Biochemist: The nanobody covers a patch of strands and loops, along with the glycine-rich tail, on the molybdopterin converting factor small subunit from Bacillota.

The target is: MIEVRLFATFREGREKVQFLDPKTYKNAYEVLDYLQIPYEDVAIYLINGRHAKLDDYIKEGDILAIFPPVGGG

The starting binder is: EVQLLESGGGEVQPGGSLRLSCAASGFTFSFALPSWYRQAPGKQREWVSTIYSSGEIYYAESVKGRFTISRDNAKNTLYLQMSSLRAEDTAVYYCAKYKRRGRRYYGSVPEYWGQGTLVTVKP

Co-folded model of the target and the binder:
């Protein structure tokens, strides 16, 4: 399983933390499709605390952090 | 032109404190999603903290409770107050900004980085 942590406005209408199967979701594009988050809305994307590209591979045990460009109001 | 200039690094004893500053020019921090990163010797650069224009603040778990990010919009300056410093906090600290051009974001990597400021926590 991978852990997906959502921040700021991405938490609206969604669980802050979600667990997904890396056999099903191979990179951030697939995770974002599942979450219904437009790719262009991602400002900060981290894999295990390090900045990453949306097409970087995800592996078992990874922790993803996904931040929008704007915080909550 | 965009410039980010970090300062405030130095040597400190374990348990000590330092305050880092990042002076910015060529843009306004209030819309830039300013962030701190750090890179320890032999390691990849890792995220430390981000402050949103709304005032919302997020920290990496390893620094939560010990570091405080803040900004001064009038001085266009980002700060990182570090306390209870440990040997594992030894790193070059960078300020960074993310910026969208219109509604587009080109990758998930910071748009601009500073040159960094070295923090060394002595044994």
């Amino acid at each position: 399983m991978i852990e997906v942590r959502l921040f700021a406005t991405f938490r609206e209408g969604r669980e802050k933390v979600q667990f997904l199967d890396p056999k099903t979701y191979k990179n951030a594009y697939e995770v974002l499709d599942y979450l219904q988050i437009p790719y262009e809305d991602v400002a900060i994307y981290l894999i295990n605390g390090r900045h990453a590209k949306l097409d970087d591979y995800i592996k078992e045990g990874d922790i993803l952090a996904i931040f929008p460009p704007v915080g909550g109001g | 032109e965009v410039q980010l200039l970090e300062s405030g690094g130095g040597e400190v004893q374990p348990g000590g404190s330092l305050r880092l500053s990042c002076a910015a020019s060529g843009f306004t921090f209030s819309f830039a999603l300013p962030s701190w990163y750090r890179q320890a010797p032999g390691k990849q650069r890792e995220w430390v903290s981000t402050i949103y224009s709304s005032g919302e603040i997020y920290y990496a778990e390893s620094v939560k409770g010990r570091f405080t990010i803040s900004r001064d919009n009038a001085k266009n300056t980002l700060y990182l107050q570090m306390s209870s410093l440990r040997a594992e906090d030894t790193a070059v600290y960078y300020c960074a900004k993310y910026k969208r051009r219109g509604r587009r974001y080109y990758g998930s990597v910071p748009e601009y980085w500073g040159q960094g400021t070295l923090v060394t926590v002595k044994p």

Structural biologist: All structures and outcomes here are computed, with no experimental measurement behind them. Numbering is sequential along each chain, not an antibody scheme. Each candidate is compared with the parent, the best binder so far.

Biochemist: What does Y58L/R100N/Y105R do? In CDR2, Y58 contacts target F7, A8 and F67 and hydrogen-bonds to the A8 backbone. In CDR3, R100 grazes target P69 and Y105 meets target A43.

Structural biologist: It ranks far worse and cannot be placed reliably. Losing two aromatic contacts may be responsible, but the mutations are not separated.

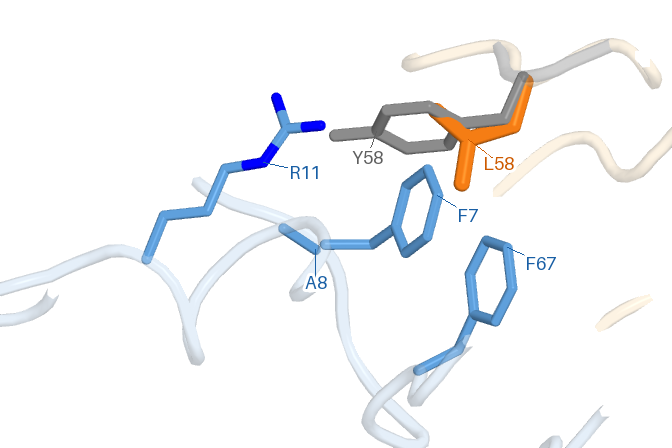
Y58L on the parent's pose near target F7, A8, R11 and F67, with the old side chain gray, the new orange and target residues blue. Here and below, any dashes link polar atoms that lie close in one sampled model; a bond that most other predictions lack is treated as absent in the text.

Biochemist: And E111I, where the CDR3 glutamate has no steady partner?

Structural biologist: The ranking is about the same. I111 meets target H51 and binder E56 gains target A8, but binder S108 and V109 lose target Y45 and H51, respectively. These changes may cancel, and the parent stays.

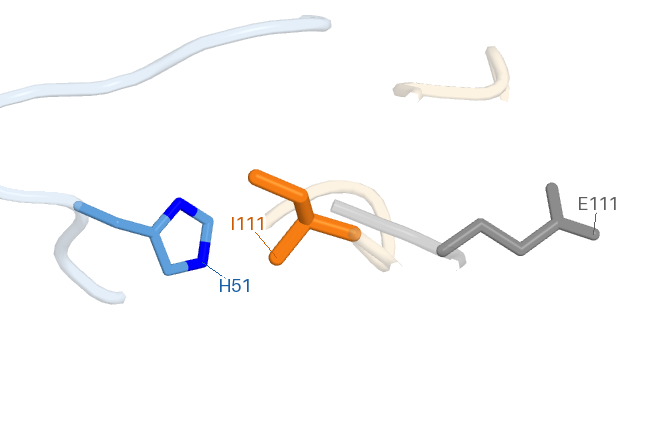
E111I beside target H51.

Biochemist: Y58W enlarges the ring lying against target F7, A8 and F67. How does it fare?

Structural biologist: It ranks worse, with an uncertain pose. Tryptophan is still aromatic, but its bulk and lack of a hydroxyl may suit this site less well.

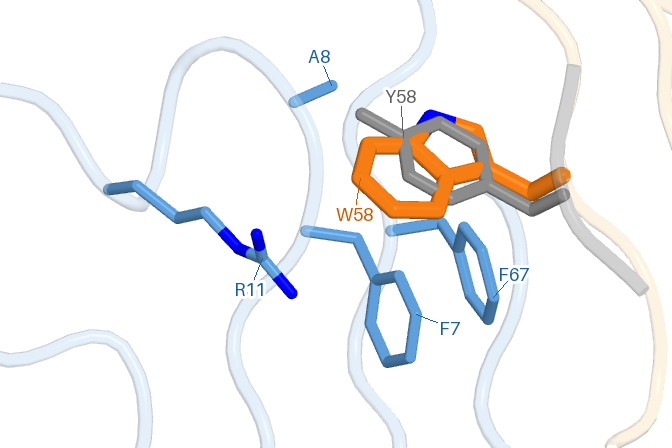
Y58W with target F7, A8, R11 and F67.

Biochemist: What about L33Y/S54T/Y105L? L33 in CDR1 rests on target I44, S54 brushes target G71 and G72, and Y105 touches target A43.

Structural biologist: The calculation strongly disfavors it. No dependable pose emerges, so crowding by the larger residue at 33 is only one possibility.

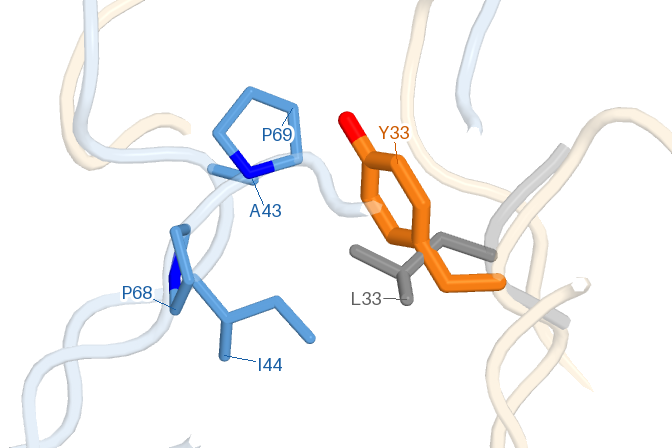
L33Y near target A43, I44, P68 and P69.

Biochemist: And L33I alone, at that same contact with target I44?

Structural biologist: It ranks far worse, and its placement is unclear. Isoleucine matches leucine in size but branches nearer the backbone, so shape probably matters here beyond hydrophobicity.

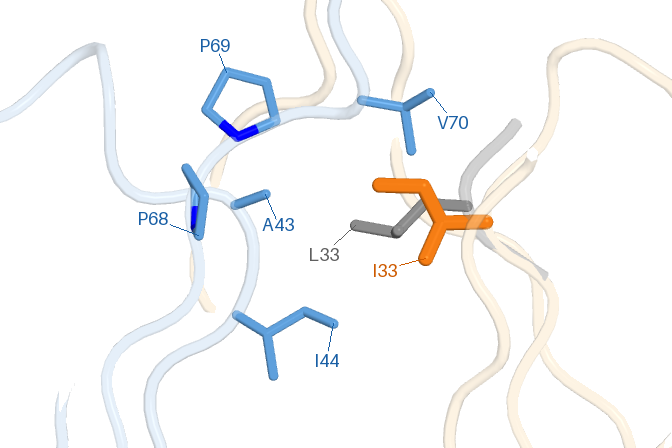
L33I among target A43, I44 and P68 to V70.

Biochemist: T50I/Y58W/R100M changes the threonine on target I44, the tyrosine on target F7, A8 and F67, and the arginine skimming target P69. What happens?

Structural biologist: It ranks worse, as Y58W does alone. The new contacts are uncertain, and the two added hydrophobic residues bring no evident rescue.

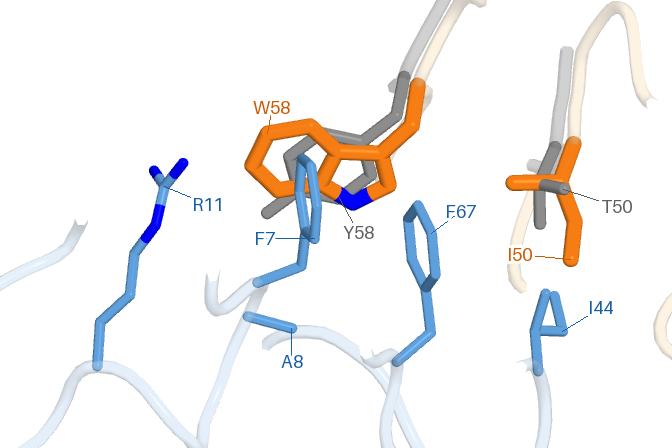
Y58W and T50I with target F7, A8, I44 and F67.

Biochemist: In A32V/I57T/R104G, the first two positions lack steady contacts and R104 only grazes target E40. How does it compare?

Structural biologist: It ranks about level and is not kept. None of the new residues engages the target steadily, which may explain the tolerance, although binder T50, Y52 and V109 lose contact with target I44, P69 and H51, respectively.

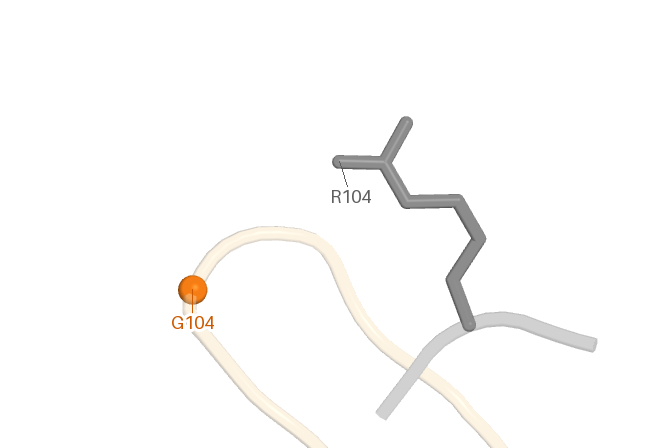
R104G, with the parent laid onto the candidate's pose.

Biochemist: What of Y52K/S54G/Y98R? Y52 in CDR2 lies along target F67 to G71 and hydrogen-bonds to the P68 backbone. S54 brushes the tail, and Y98 covers target A43 and I44.

Structural biologist: This candidate ranks far worse and has no reliable pose. Two positive charges probably make poor substitutes for rings on this largely nonpolar surface.

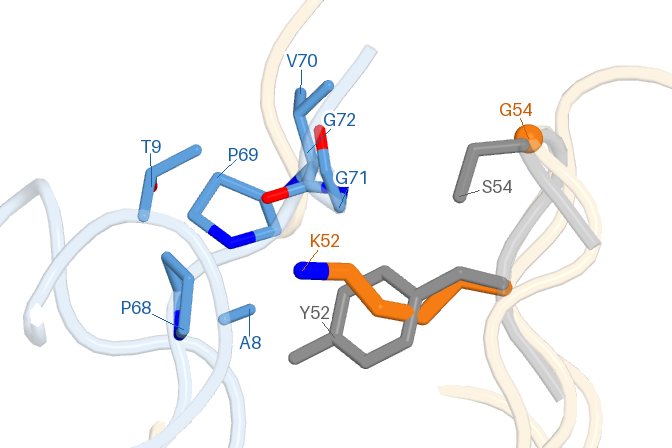
Y52K and S54G on the parent's pose, near target A8, T9 and P68 to G72.

Biochemist: And S54T/Y98R/S108F? Besides those S54 and Y98 contacts, it alters a serine that touches target Y45 and hydrogen-bonds to the target's A52 backbone.

Structural biologist: It is disfavored by the calculation, and its contacts are unresolved. Phenylalanine cannot offer serine's hydroxyl, but any of the three mutations could contribute.

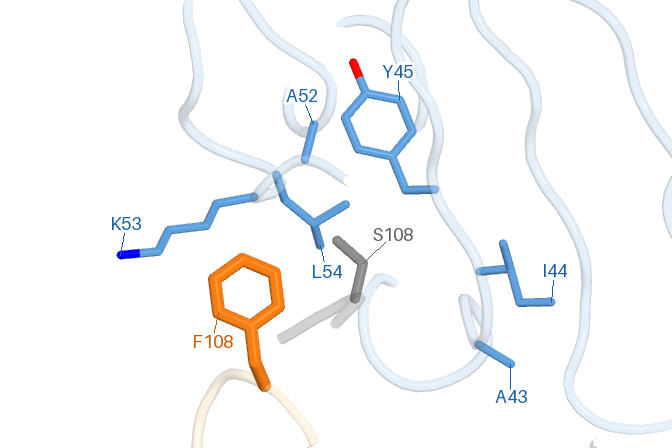
S108F on the parent's pose, near target A43 to Y45 and A52 to L54.

Biochemist: How does Y52L fare, replacing only the ring along target F67 to G71?

Structural biologist: It ranks far worse, leaving no trustworthy pose. Leucine is hydrophobic, so the likely losses are tyrosine's flat face, reach and hydrogen bond.

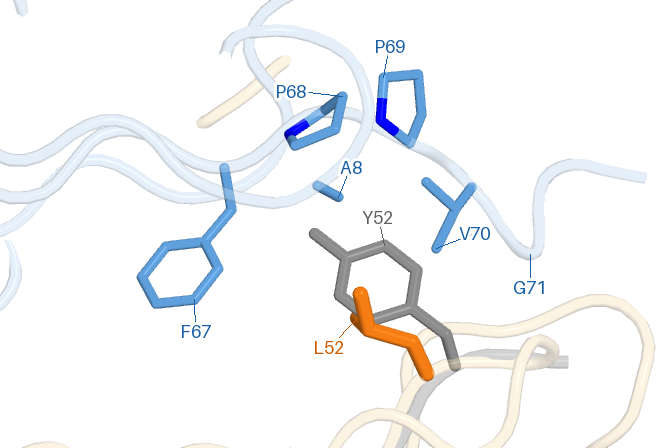
Y52L beside target A8 and F67 to G71.

Biochemist: Y58S puts a small hydroxyl-bearing residue where tyrosine meets target F7, A8 and F67. What follows?

Structural biologist: The calculation strongly disfavors it and cannot settle on a placement. Serine is presumably too short to reach the target backbone or cover the phenylalanines.

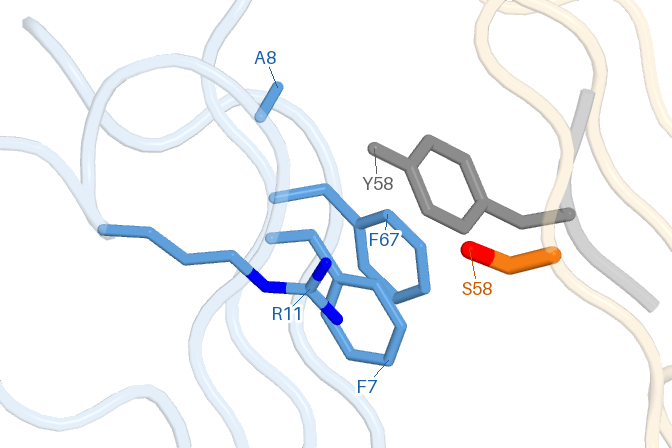
Y58S near target F7, A8, R11 and F67.

Biochemist: What about L33F/E56Y/Y105M? L33 touches target I44, E56 hydrogen-bonds to the target's G72 backbone, and Y105 sits against target A43.

Structural biologist: It ranks far worse, with the pose in doubt. Reshaping position 33 is a plausible cause, given L33I, though the other mutations may also cost something.

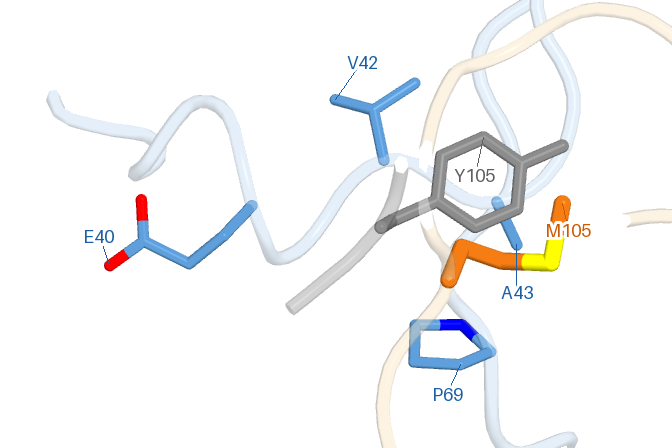
Y105M with target E40, V42, A43 and P69.

Biochemist: And Y52S, at the contact with target F67 to G71?

Structural biologist: It too ranks far worse and lacks a clear pose. Taken with Y52L, this suggests that neither a hydroxyl nor hydrophobicity alone replaces tyrosine.

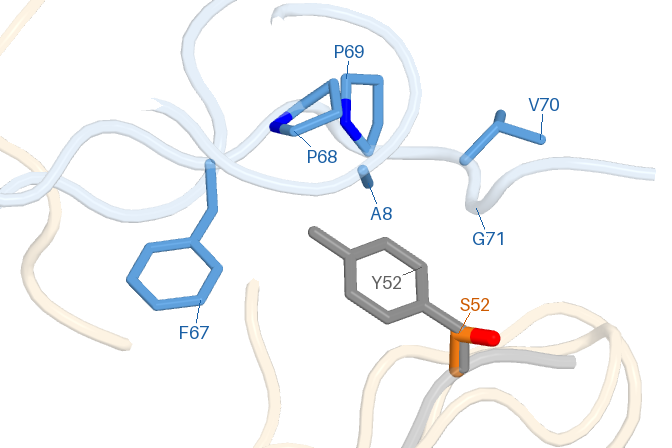
Y52S on the parent's pose, beside target A8 and F67 to G71.

Biochemist: In S54Q/P110D/E111I, S54 skims the target's tail, P110 rests on target H51, and E111 has no regular partner. How does it rank?

Structural biologist: It ranks better and becomes the parent. The pose shifts: I111 lies against target H51, which D110 only grazes, and Q54 brushes target G72. Binder E56 gains target A8, and binder Y98 trades target I44 for P69, while binder Y37 and S108 lose target H51 and Y45. Since E111I alone is neutral, the gain probably involves at least one companion mutation.

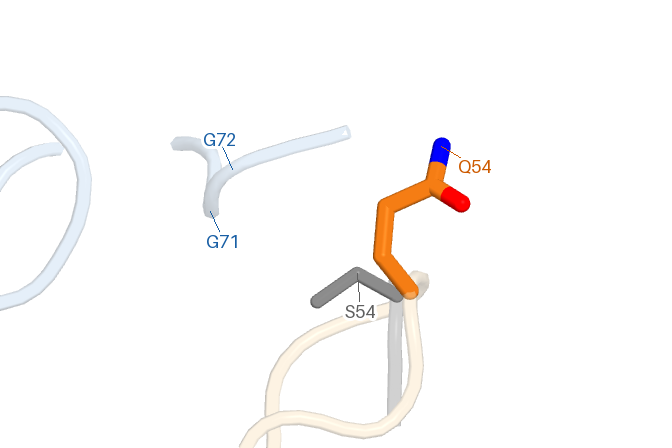
S54Q near target G71 and G72.

Biochemist: From that parent, what does Y52R/V109L/D110L do? Y52 now contacts target A8 as well as F67 to G71, V109 meets target V42 and L54, and D110 grazes target H51.

Structural biologist: It is strongly disfavored, without a credible pose. That fits the other replacements of Y52, although the CDR3 mutations may share the blame.

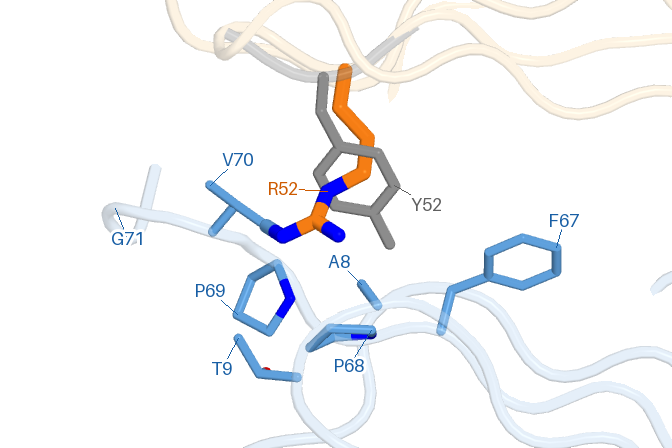
Y52R with target A8, T9 and F67 to G71.

Biochemist: And P34M, at a CDR1 proline with no steady target contact?

Structural biologist: The calculation favors it, so it is carried forward. M34 has no steady contact either, but binder R103 now meets target E40. Replacing proline may relax the backbone or improve internal packing; the contacts alone do not explain the gain.

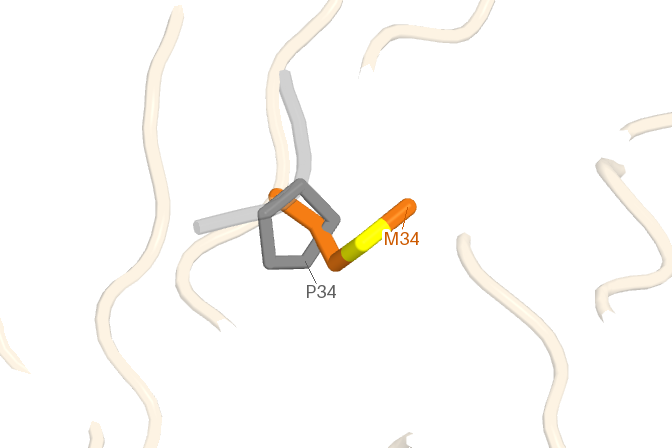
P34M, with no target residue close enough to draw.

Biochemist: What about Y58M? In this parent, Y58 touches target F7 and F67 and hydrogen-bonds to the target's A8 backbone.

Structural biologist: It ranks far worse. Methionine still contacts both phenylalanines, but the hydrogen bond disappears, as does binder R103's contact with target E40. Nonpolar contact alone appears insufficient at 58.

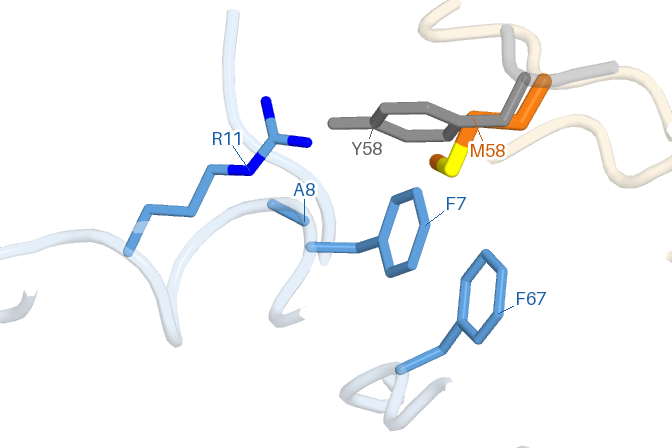
Y58M beside target F7, A8, R11 and F67.

Biochemist: Which design is best overall?

Structural biologist: The one carrying P34M/S54Q/P110D/E111I. It ranks far better than the start, with moderate confidence in its predicted interface.

Its sequence is: EVQLLESGGGEVQPGGSLRLSCAASGFTFSFALMSWYRQAPGKQREWVSTIYSQGEIYYAESVKGRFTISRDNAKNTLYLQMSSLRAEDTAVYYCAKYKRRGRRYYGSVDIYWGQGTLVTVKP

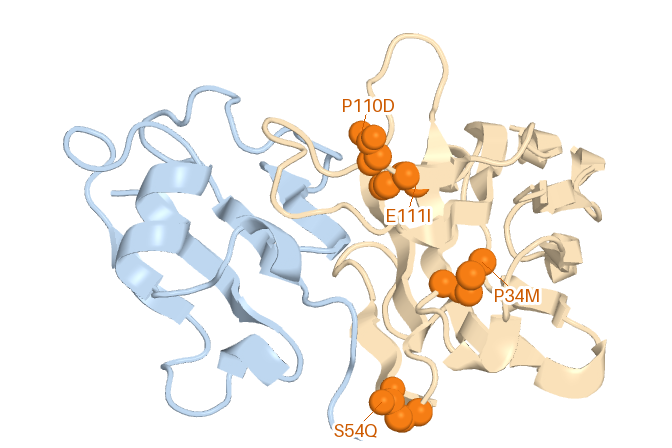
The final complex, with the target pale blue, the binder pale orange and side chains that differ from the start as orange spheres.

Biochemist: So what does this target want from a binder?

Structural biologist: The predictions favor tyrosines at binder 52 and 58, each combining ring contacts with a hydrogen bond to the target backbone. Y52 follows target F67 to G71, and Y58 covers target F7 and F67. They also favor leucine at 33, near target A43 and I44.

In the modelled framework, W47 lies on target L46 and F67, Q44 hydrogen-bonds to target R50, and W113 meets target H51, though no candidate varies them. CDR3 adds Y98 on target A43 and P69, V109 on target A43 and L54, and a salt bridge from R103 to target E40. Binder M34 is favored, as are Q54, D110 and I111 as a set.

The predictions argue against giving up either CDR2 tyrosine, even for tryptophan at 58, and against isoleucine at 33. Aromatics at 33 and arginine at 98 also look unpromising, though they appear only alongside other mutations.